Biochemist: The target is a carrier domain-containing protein: MTVSAQDSEILEIITQEIIDFVKKEADEAAPTAESNLADIGLDSLKFMSIVFKIEAHYDIELQEEDADDLSTVGDLANLVVGRMGELP

The starting minibinder is: HGESEAERRERRRIMQGMITLFLSFLAKARELMRAVGFSEGEVRRTLRRLHREMKAAAAKVEVKDDLHRLEVLKAIYAEKLAGLRRALAPLA

Co-folded model of the target and the binder:
């Protein structure tokens, strides 16, 4: 599968924005896309804060089944990109 | 560093439980509100109010570890969903 330079640039931008949202709630000073959500000092109420900010910023809605796809900060970014791609 | 592989696996399992718990709560609360005709603005406003209440409730509990935190959050989410069902019942 080949990703265009524009698509890769968009993913990088969104990934950094997600990292910034996570950083505001996390205890970890420098989370990366590879950081596991469990390793950076979050609980579900802090995660709820992050999700509300993400949903408002990107105008998307996370679903119950999305929980299975979420381990790392990068997984969250990929999920956001996926949900944005569902817009008409 | 200093954490065993087993301890890390358990912490990650507990976090996965917290994520599942939250997304399940979110889906159910939205379903209940939308079923009685709440606008998206009303849904968002209600979720923000519930979030503030849950943060306040959680702050009152002295949490011992991550498993205890998950148990506390389970109870809080259950209480808030039950309260929401009760408040919305007259509108259904």
């Amino acid at each position: 599968m080949t990703v265009s330079a524009q698509d890769s640039e968009i993913l990088e931008i969104i990934t950094q924005e997600i990292i910034d949202f996570v950083k505001k709630e996390a205890d970890e000073a420098a989370p990366t896309a590879e950081s596991n959500l469990a390793d950076i000092g979050l609980d579900s109420l802090k995660f709820m804060s992050i999700v509300f900010k993400i949903e408002a910023h990107y105008d998307i809605e996370l679903q119950e089944e999305d929980a299975d796809d979420l381990s790392t900060v990068g997984d969250l970014a990929n999920l956001v990109v996926g949900r944005m791609g569902e817009l008409p | 560093h200093g954490e065993s592989e087993a301890e890390r696996r358990e912490r990650r399992r507990i976090m996965q439980g917290m994520i599942t718990l939250f997304l399940s709560f979110l889906a159910k609360a939205r379903e209940l509100m939308r079923a009685v005709g709440f606008s998206e603005g009303e849904v968002r406003r209600t979720l923000r109010r519930l979030h503030r209440e849950m943060k306040a409730a959680a702050a009152k509990v002295e949490v011992k570890d991550d498993l205890h935190r998950l148990e506390v959050l389970k109870a809080i989410y259950a209480e808030k969903l039950a309260g929401l069902r009760r408040a919305l019942a007259p509108l259904a």

Structural biologist: Every structure and change in binding here is a prediction, not a measurement.

Biochemist: The first step is L26V+Y77F. Binder Leu26 touches target Phe52, while Tyr77 hydrogen-bonds to target Ser44 and meets Met48. How does the variant compare with the start?

Structural biologist: It is predicted to bind comparably, so the start remains the current lead. Val26 still reaches target Phe52, and Phe77 shifts to Leu45, suggesting the tyrosine's hydrogen bond is dispensable.

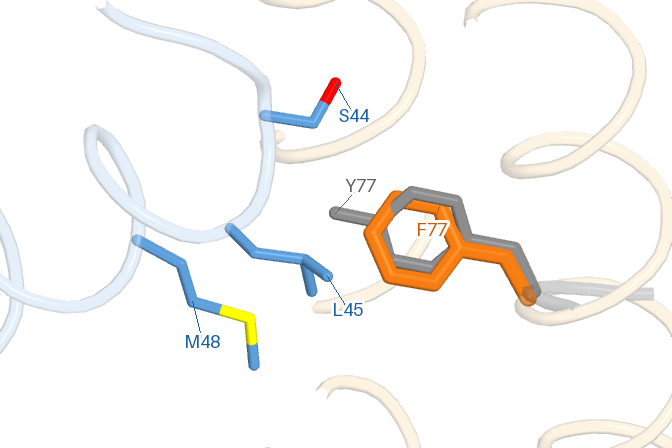
Y77F beside target Ser44, Leu45 and Met48, with the old side chain gray, the new one orange and target residues blue. These views use one predicted model apiece and draw its polar contacts as dashes; the text follows the consensus of the predictions, so the two can differ.

Biochemist: Binder Met15 contacts target Leu37 and Ala38, and Phe22 sits against target Phe47, Met48 and Val51. Would M15L+F22R hurt the grip?

Structural biologist: Yes, predicted binding is far weaker, and no reliable pose emerges. Putting a charge into that hydrophobic patch is the likely problem, though M15L may contribute.

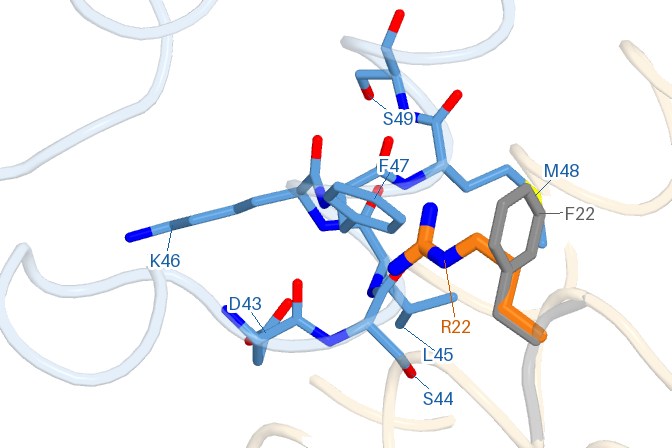
F22R laid onto the earlier design's pose, near target Ser44, Phe47 and Met48.

Biochemist: Binder Leu23 touches target Leu62, Asp66 and Ala67, and Lys55 touches target Leu45. Does L23F+K55Q strengthen the hold?

Structural biologist: Yes, computed binding strengthens, making this the current lead. Phe23 spreads farther, reaching target Phe47, Gln63, Glu64 and Leu70, while Gln55 stays against target Leu45. The larger ring may fill this surface better, but the edits aren't separated.

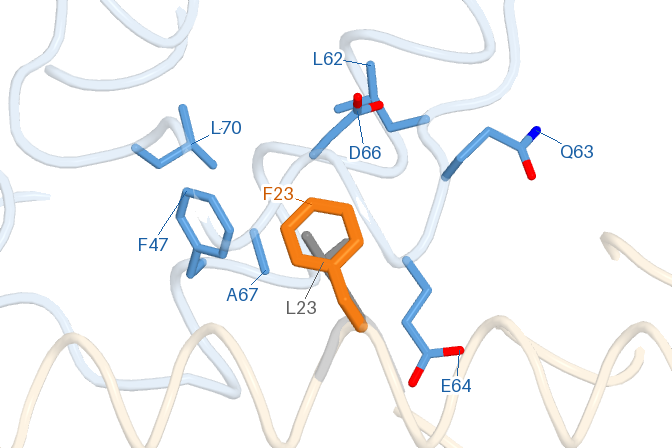
L23F among target Phe47, Leu62, Ala67 and Leu70.

Biochemist: F23L+L73H takes that ring off the target's Phe47 patch and replaces binder Leu73, which touches target Leu45. What happens to binding?

Structural biologist: It is predicted to go up, and both edits carry forward. Leu23 reaches only target Asp66 and Ala67, but His73 keeps target Leu45, adds Asp43 and hydrogen-bonds to Ser44. Histidine plausibly suits this partly polar spot better than leucine.

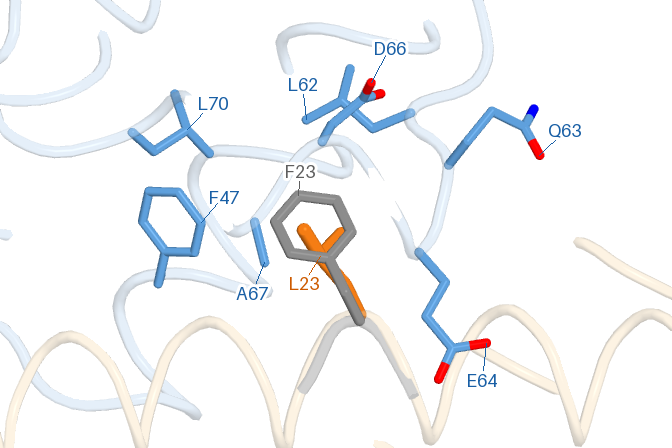
F23L near target Phe47, Asp66 and Ala67.

Biochemist: Binder Gln55 grazes target Leu45 and Ser49, and His73 makes those contacts around target Ser44. Is binding better or worse after Q55I+H73N?

Structural biologist: Worse, by prediction. Ile55 only brushes target Leu45. Asn73 preserves the bond to target Ser44 but leaves Asp43, so that hydrogen bond alone may not be enough.

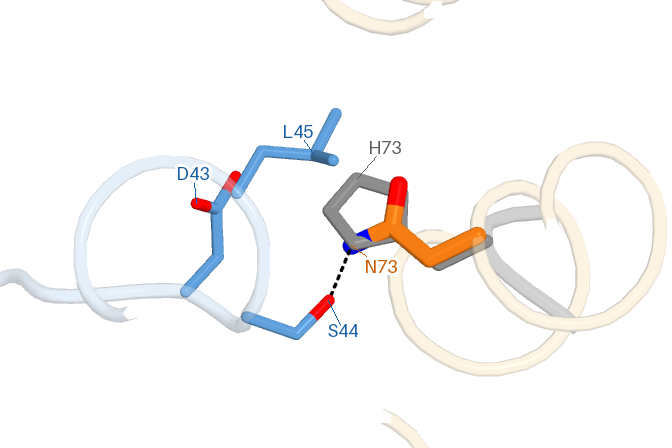
H73N beside target Asp43, Ser44 and Leu45.

Biochemist: Binder Leu47 rests on target Phe52, and His73 spans target Asp43 to Leu45. Following L47K+H73E, how does binding compare with the current lead?

Structural biologist: It is modelled as worse. Lys47 trades target Phe52 for a salt bridge with Glu55, and Glu73 retains only the bond to target Ser44. Lost packing could explain it, as could an acid near target Asp43.

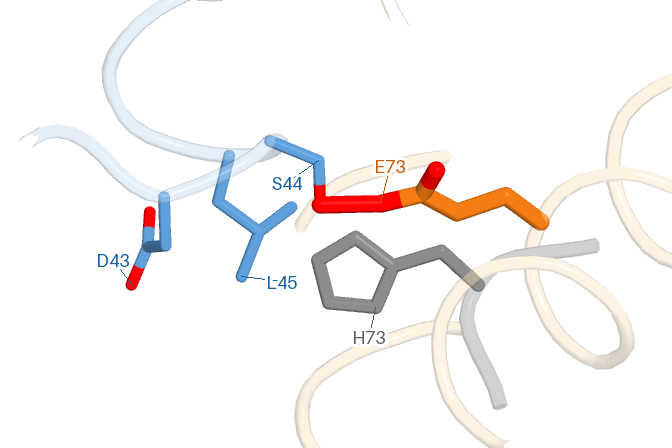
H73E beside target Asp43, Ser44 and Leu45.

Biochemist: Binder Arg11 pairs with target Asp39 and bonds to Ala38's backbone. Binder His51 hydrogen-bonds to target Ser49 and Leu45's backbone, and touches Met48 and Phe52. Would R11L+H51F hurt the grip?

Structural biologist: Yes, it is expected to weaken greatly. Leu11 scarcely reaches target Ala38, and Phe51 keeps the packing without the hydrogen bonds. Losing polar anchors at both sites probably costs the grip.

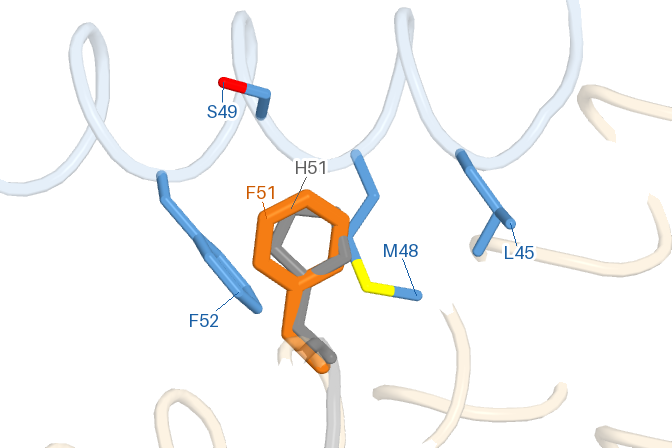
H51F among target Leu45, Met48, Ser49 and Phe52.

Biochemist: Binder Arg11 holds target Ala38 and Asp39, and Gln16 bonds to the backbone of target Ala67. Does R11Y+Q16D strengthen the hold?

Structural biologist: No, predicted binding gets much weaker. Tyr11 merely skims the arginine's partners, Asp16 makes no lasting contact, and binder Arg12 and Met15 lose some packing. Aspartate cannot donate glutamine's hydrogen bond and may be repelled by this acidic surface.

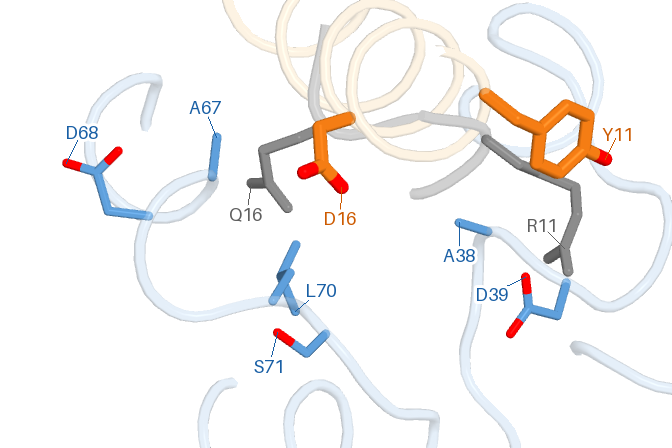
R11Y+Q16D near target Ala38, Asp39, Ala67 and Asp68.

Biochemist: Binder Arg11 and Arg12 both pair with target Asp39. Met15 touches target Leu37, Ala38 and Leu42, and Met18 touches target Asp43 and Ser44. What happens with R11V+R12N+M15Y+M18Q?

Structural biologist: Binding is expected to stay put, so the current lead stands. Both salt bridges go, but Tyr15 reaches target Phe47 and bonds to Leu70's backbone, Gln18 bonds to target Ser44, and binder Arg8 picks up target Asp39. These gains may offset the losses.

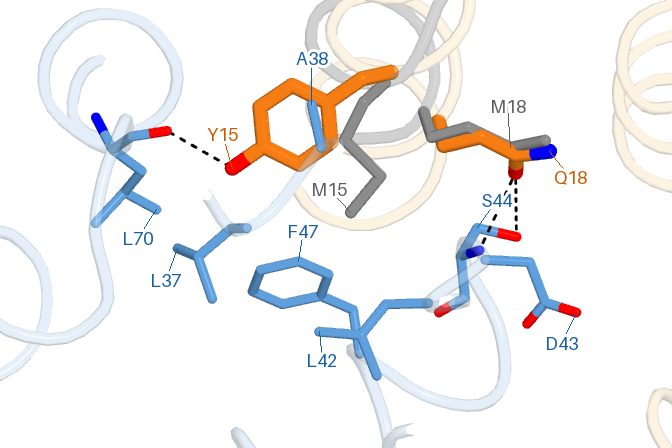
M15Y+M18Q with target Leu37, Ser44, Phe47 and Leu70.

Biochemist: Binder Met15 lies against target Leu37, Ala38 and Leu42, and Ile19 against target Phe47, Ala67 and Leu70. Better or worse after M15V+I19V?

Structural biologist: Worse, the prediction says. Val15 loses target Leu42, and Val19 loses target Leu70. Valine seems too short to cover this hydrophobic stretch, though either edit could dominate.

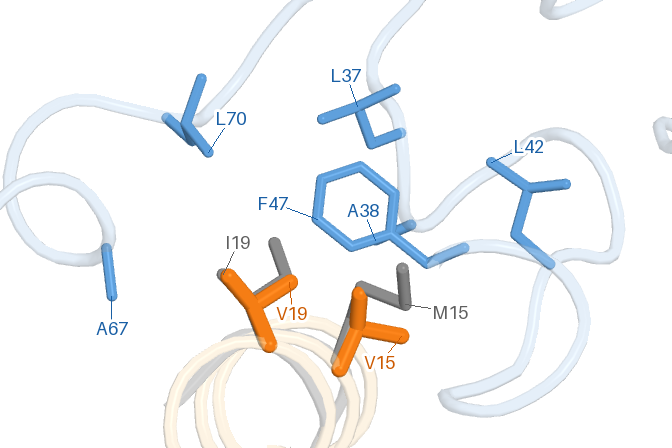
M15V+I19V near target Leu37, Leu42, Phe47 and Leu70.

Biochemist: Next is R11K+F22V+L23F+R30H. Arg11 holds target Ala38 and Asp39; Phe22 meets target Phe47, Met48 and Val51; Leu23 meets target Asp66 and Ala67; Arg30 pairs with target Glu55 and touches Glu61. How does this variant compare?

Structural biologist: It is predicted to bind better and becomes the current lead. Lys11 keeps the bridge to target Asp39, Val22 touches target Ser44, Phe47 and Met48, and Phe23 adds target Phe47, Leu62, Glu64 and Leu70. His30 only grazes target Glu61. The new ring's broad packing may help, perhaps alongside its smaller neighbor, but no edit can take sole credit.

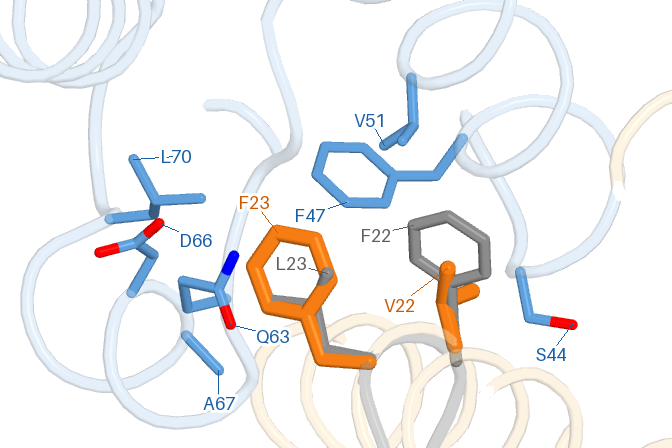
F22V+L23F among target Ser44, Phe47, Val51, Ala67 and Leu70.

Biochemist: Binder Gln16 bonds to target Ala67's backbone, and Ile19 touches target Phe47, Ala67 and Leu70. Arg48 rests on target Phe52, and Arg69 on target Asp43. Would Q16F+I19M+R48L+R69H hurt the grip?

Structural biologist: Yes, computed binding falls sharply, and the binder docks differently. Met19 now meets target Phe52, Leu48 lands around target Met48, Val51 and Ala67, and neither Phe16 nor His69 holds a contact. The original residues probably help set the orientation, but the rearrangement obscures which matters most.

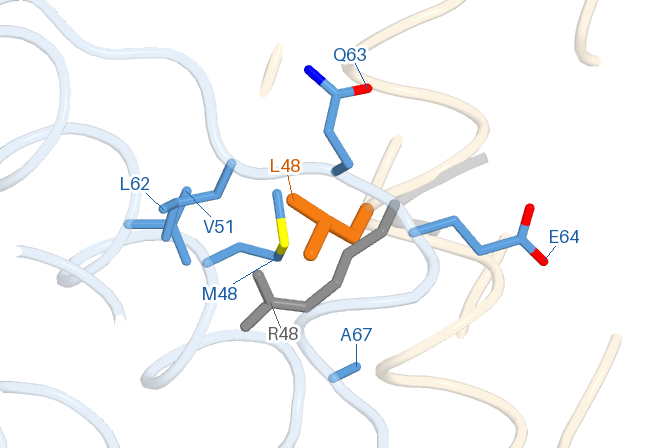
R48L with the old binder laid onto the new pose, near target Met48, Val51, Gln63 and Ala67.

Biochemist: Binder Met18 touches target Asp43 and Ser44, and His30 brushes target Glu61. Does M18R+H30R strengthen the hold?

Structural biologist: No, predicted binding stays roughly where it is, and neither edit is kept. Arg18 adds a bond to target Leu42's backbone and Arg30 pairs with target Glu55, but binder Arg12 loses target Asn36, Ala38 and Asp39. The changes may cancel.

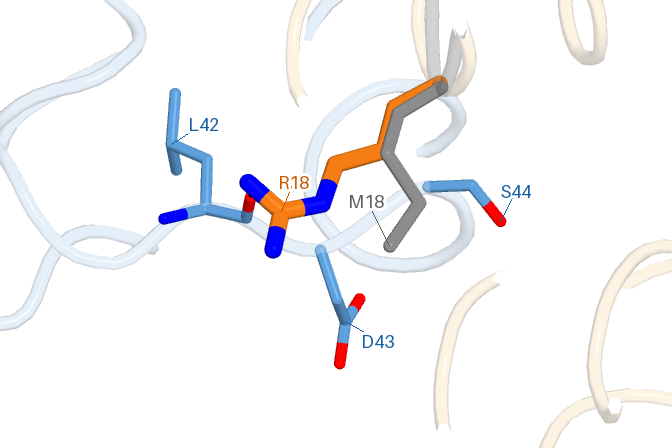
M18R beside target Leu42, Asp43 and Ser44.

Biochemist: Binder Met54 contacts target Leu45 and Met48, while His68 has no consistent target partner. What happens with M54A+H68E?

Structural biologist: Modelled binding stays put, as does the current lead. Ala54 hardly reaches target Leu45, and Glu68 remains out of contact. The methionine's packing appears to contribute little.

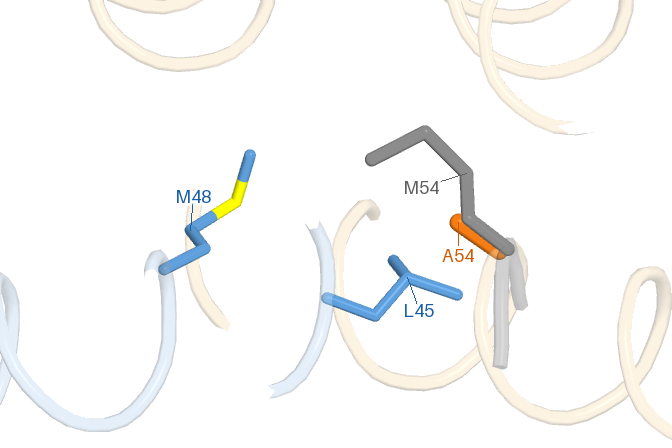
M54A near target Leu45 and Met48.

Biochemist: Binder Met18 lies along target Asp43 and Ser44, and Ser24 skims target Glu64. Better or worse after M18R+S24A?

Structural biologist: Neither, it is predicted to be similar and isn't carried forward. Arg18 again bonds to target Leu42's backbone while binder Arg12 loses its salt bridge, suggesting the same trade. Ala24 remains at the fringe of target Glu64.

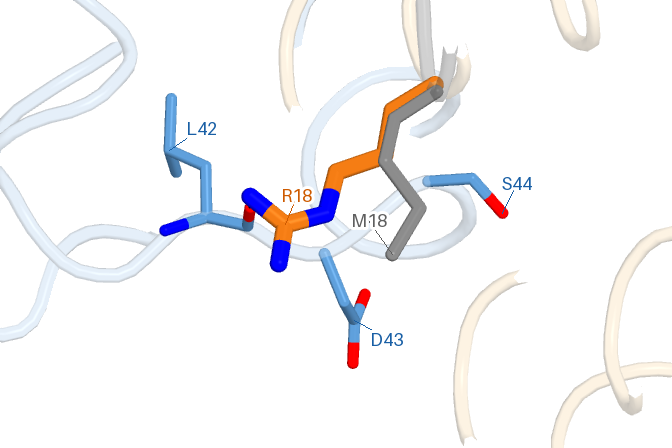
M18R with target Leu42, Asp43 and Ser44.

Biochemist: Binder Gln16 bonds to target Ala67, and Phe23 covers the target's Phe47 patch. Binder Met18 and His73 both meet target Asp43 and Ser44. Following Q16K+M18Q+F23L+H73Q, how does binding compare?

Structural biologist: It is computed to be comparable, so the current lead stays. Lys16 bonds to the target backbone at Ala67 and Leu70, Gln18 keeps methionine's partners, and Leu23 loses target Phe47 and Leu70. Gln73 bonds to target Asp43 and Ser44 and lies against Asp43 and Leu45, so glutamine seems to reproduce histidine's role.

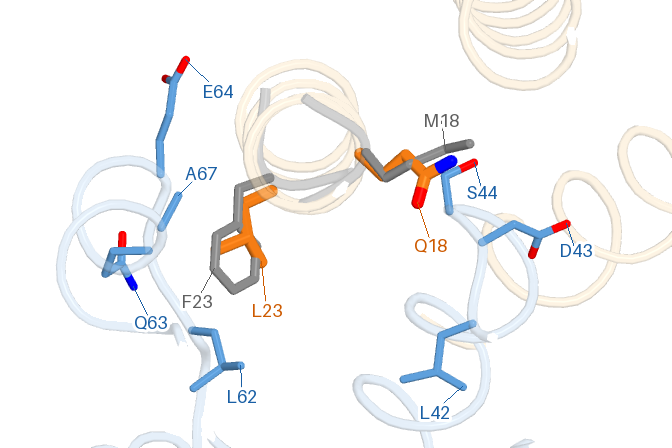
M18Q+F23L near target Asp43, Ser44, Leu62 and Ala67.

Biochemist: Binder Phe23 reaches across target Phe47, Leu62 and Leu70, while Tyr77 bonds to target Ser44 and touches Leu45 and Met48. Would F23L+Y77F hurt the grip?

Structural biologist: No, predicted binding holds steady, and the current lead is unchanged. Phe77 keeps the packing without the hydrogen bonds. Leu23 covers less, but binder Ser24 regains a bond to target Glu64, which may compensate. This also cautions against crediting Phe23 alone for the earlier gains.

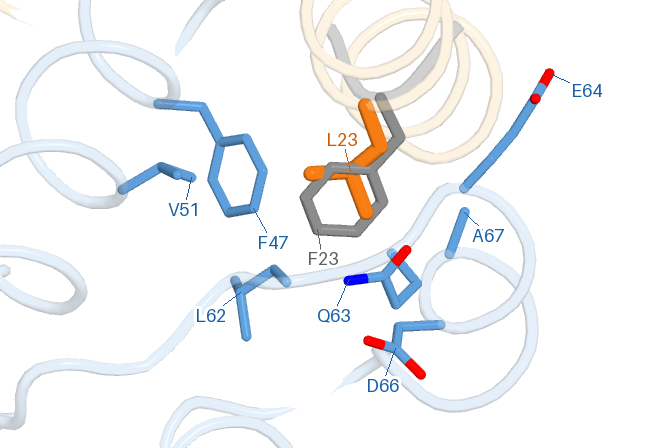
F23L among target Phe47, Leu62, Glu64 and Ala67.

Biochemist: Which design is best overall?

Structural biologist: The one carrying R11K+F22V+L23F+R30H+K55Q+L73H, which is predicted to bind far better than the start: HGESEAERREKRRIMQGMITLVFSFLAKAHELMRAVGFSEGEVRRTLRRLHREMQAAAAKVEVKDDLHRLEVHKAIYAEKLAGLRRALAPLA

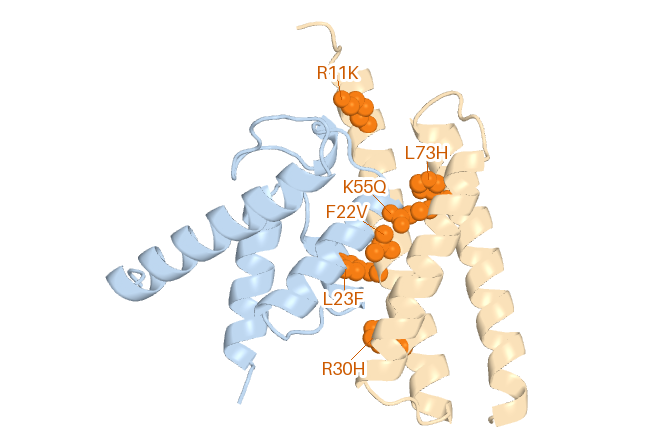
The final complex, with the target pale blue, the binder pale orange and side chains that differ from the start as orange spheres.

Biochemist: What does this target want from a binder?

Structural biologist: The predictions favor a hydrophobic center bordered by polar anchors, though grouped edits make each preference an inference. Binder positions 15, 19, 22 and 23 cover the target's surface around Leu37, Phe47, Met48 and Leu70. Positions 15 and 19 seem to need reach, as methionine and isoleucine provide. Valine suffices at 22, and either phenylalanine or leucine serves at 23.

Around that center, they favor a positive residue near target Asp39, a hydrogen-bond donor at binder position 16, and histidine at 51. Binder position 73 suits histidine or glutamine, which engage target Asp43, Ser44 and Leu45 together. Binder positions 18, 24, 30 and 54 look tolerant, and Tyr77 can spare its hydroxyl.

They disfavor arginine at binder position 22, acids at 16 or 73, shortening 15 and 19 together, and replacing polar anchors with hydrophobic residues unless other contacts make up the loss.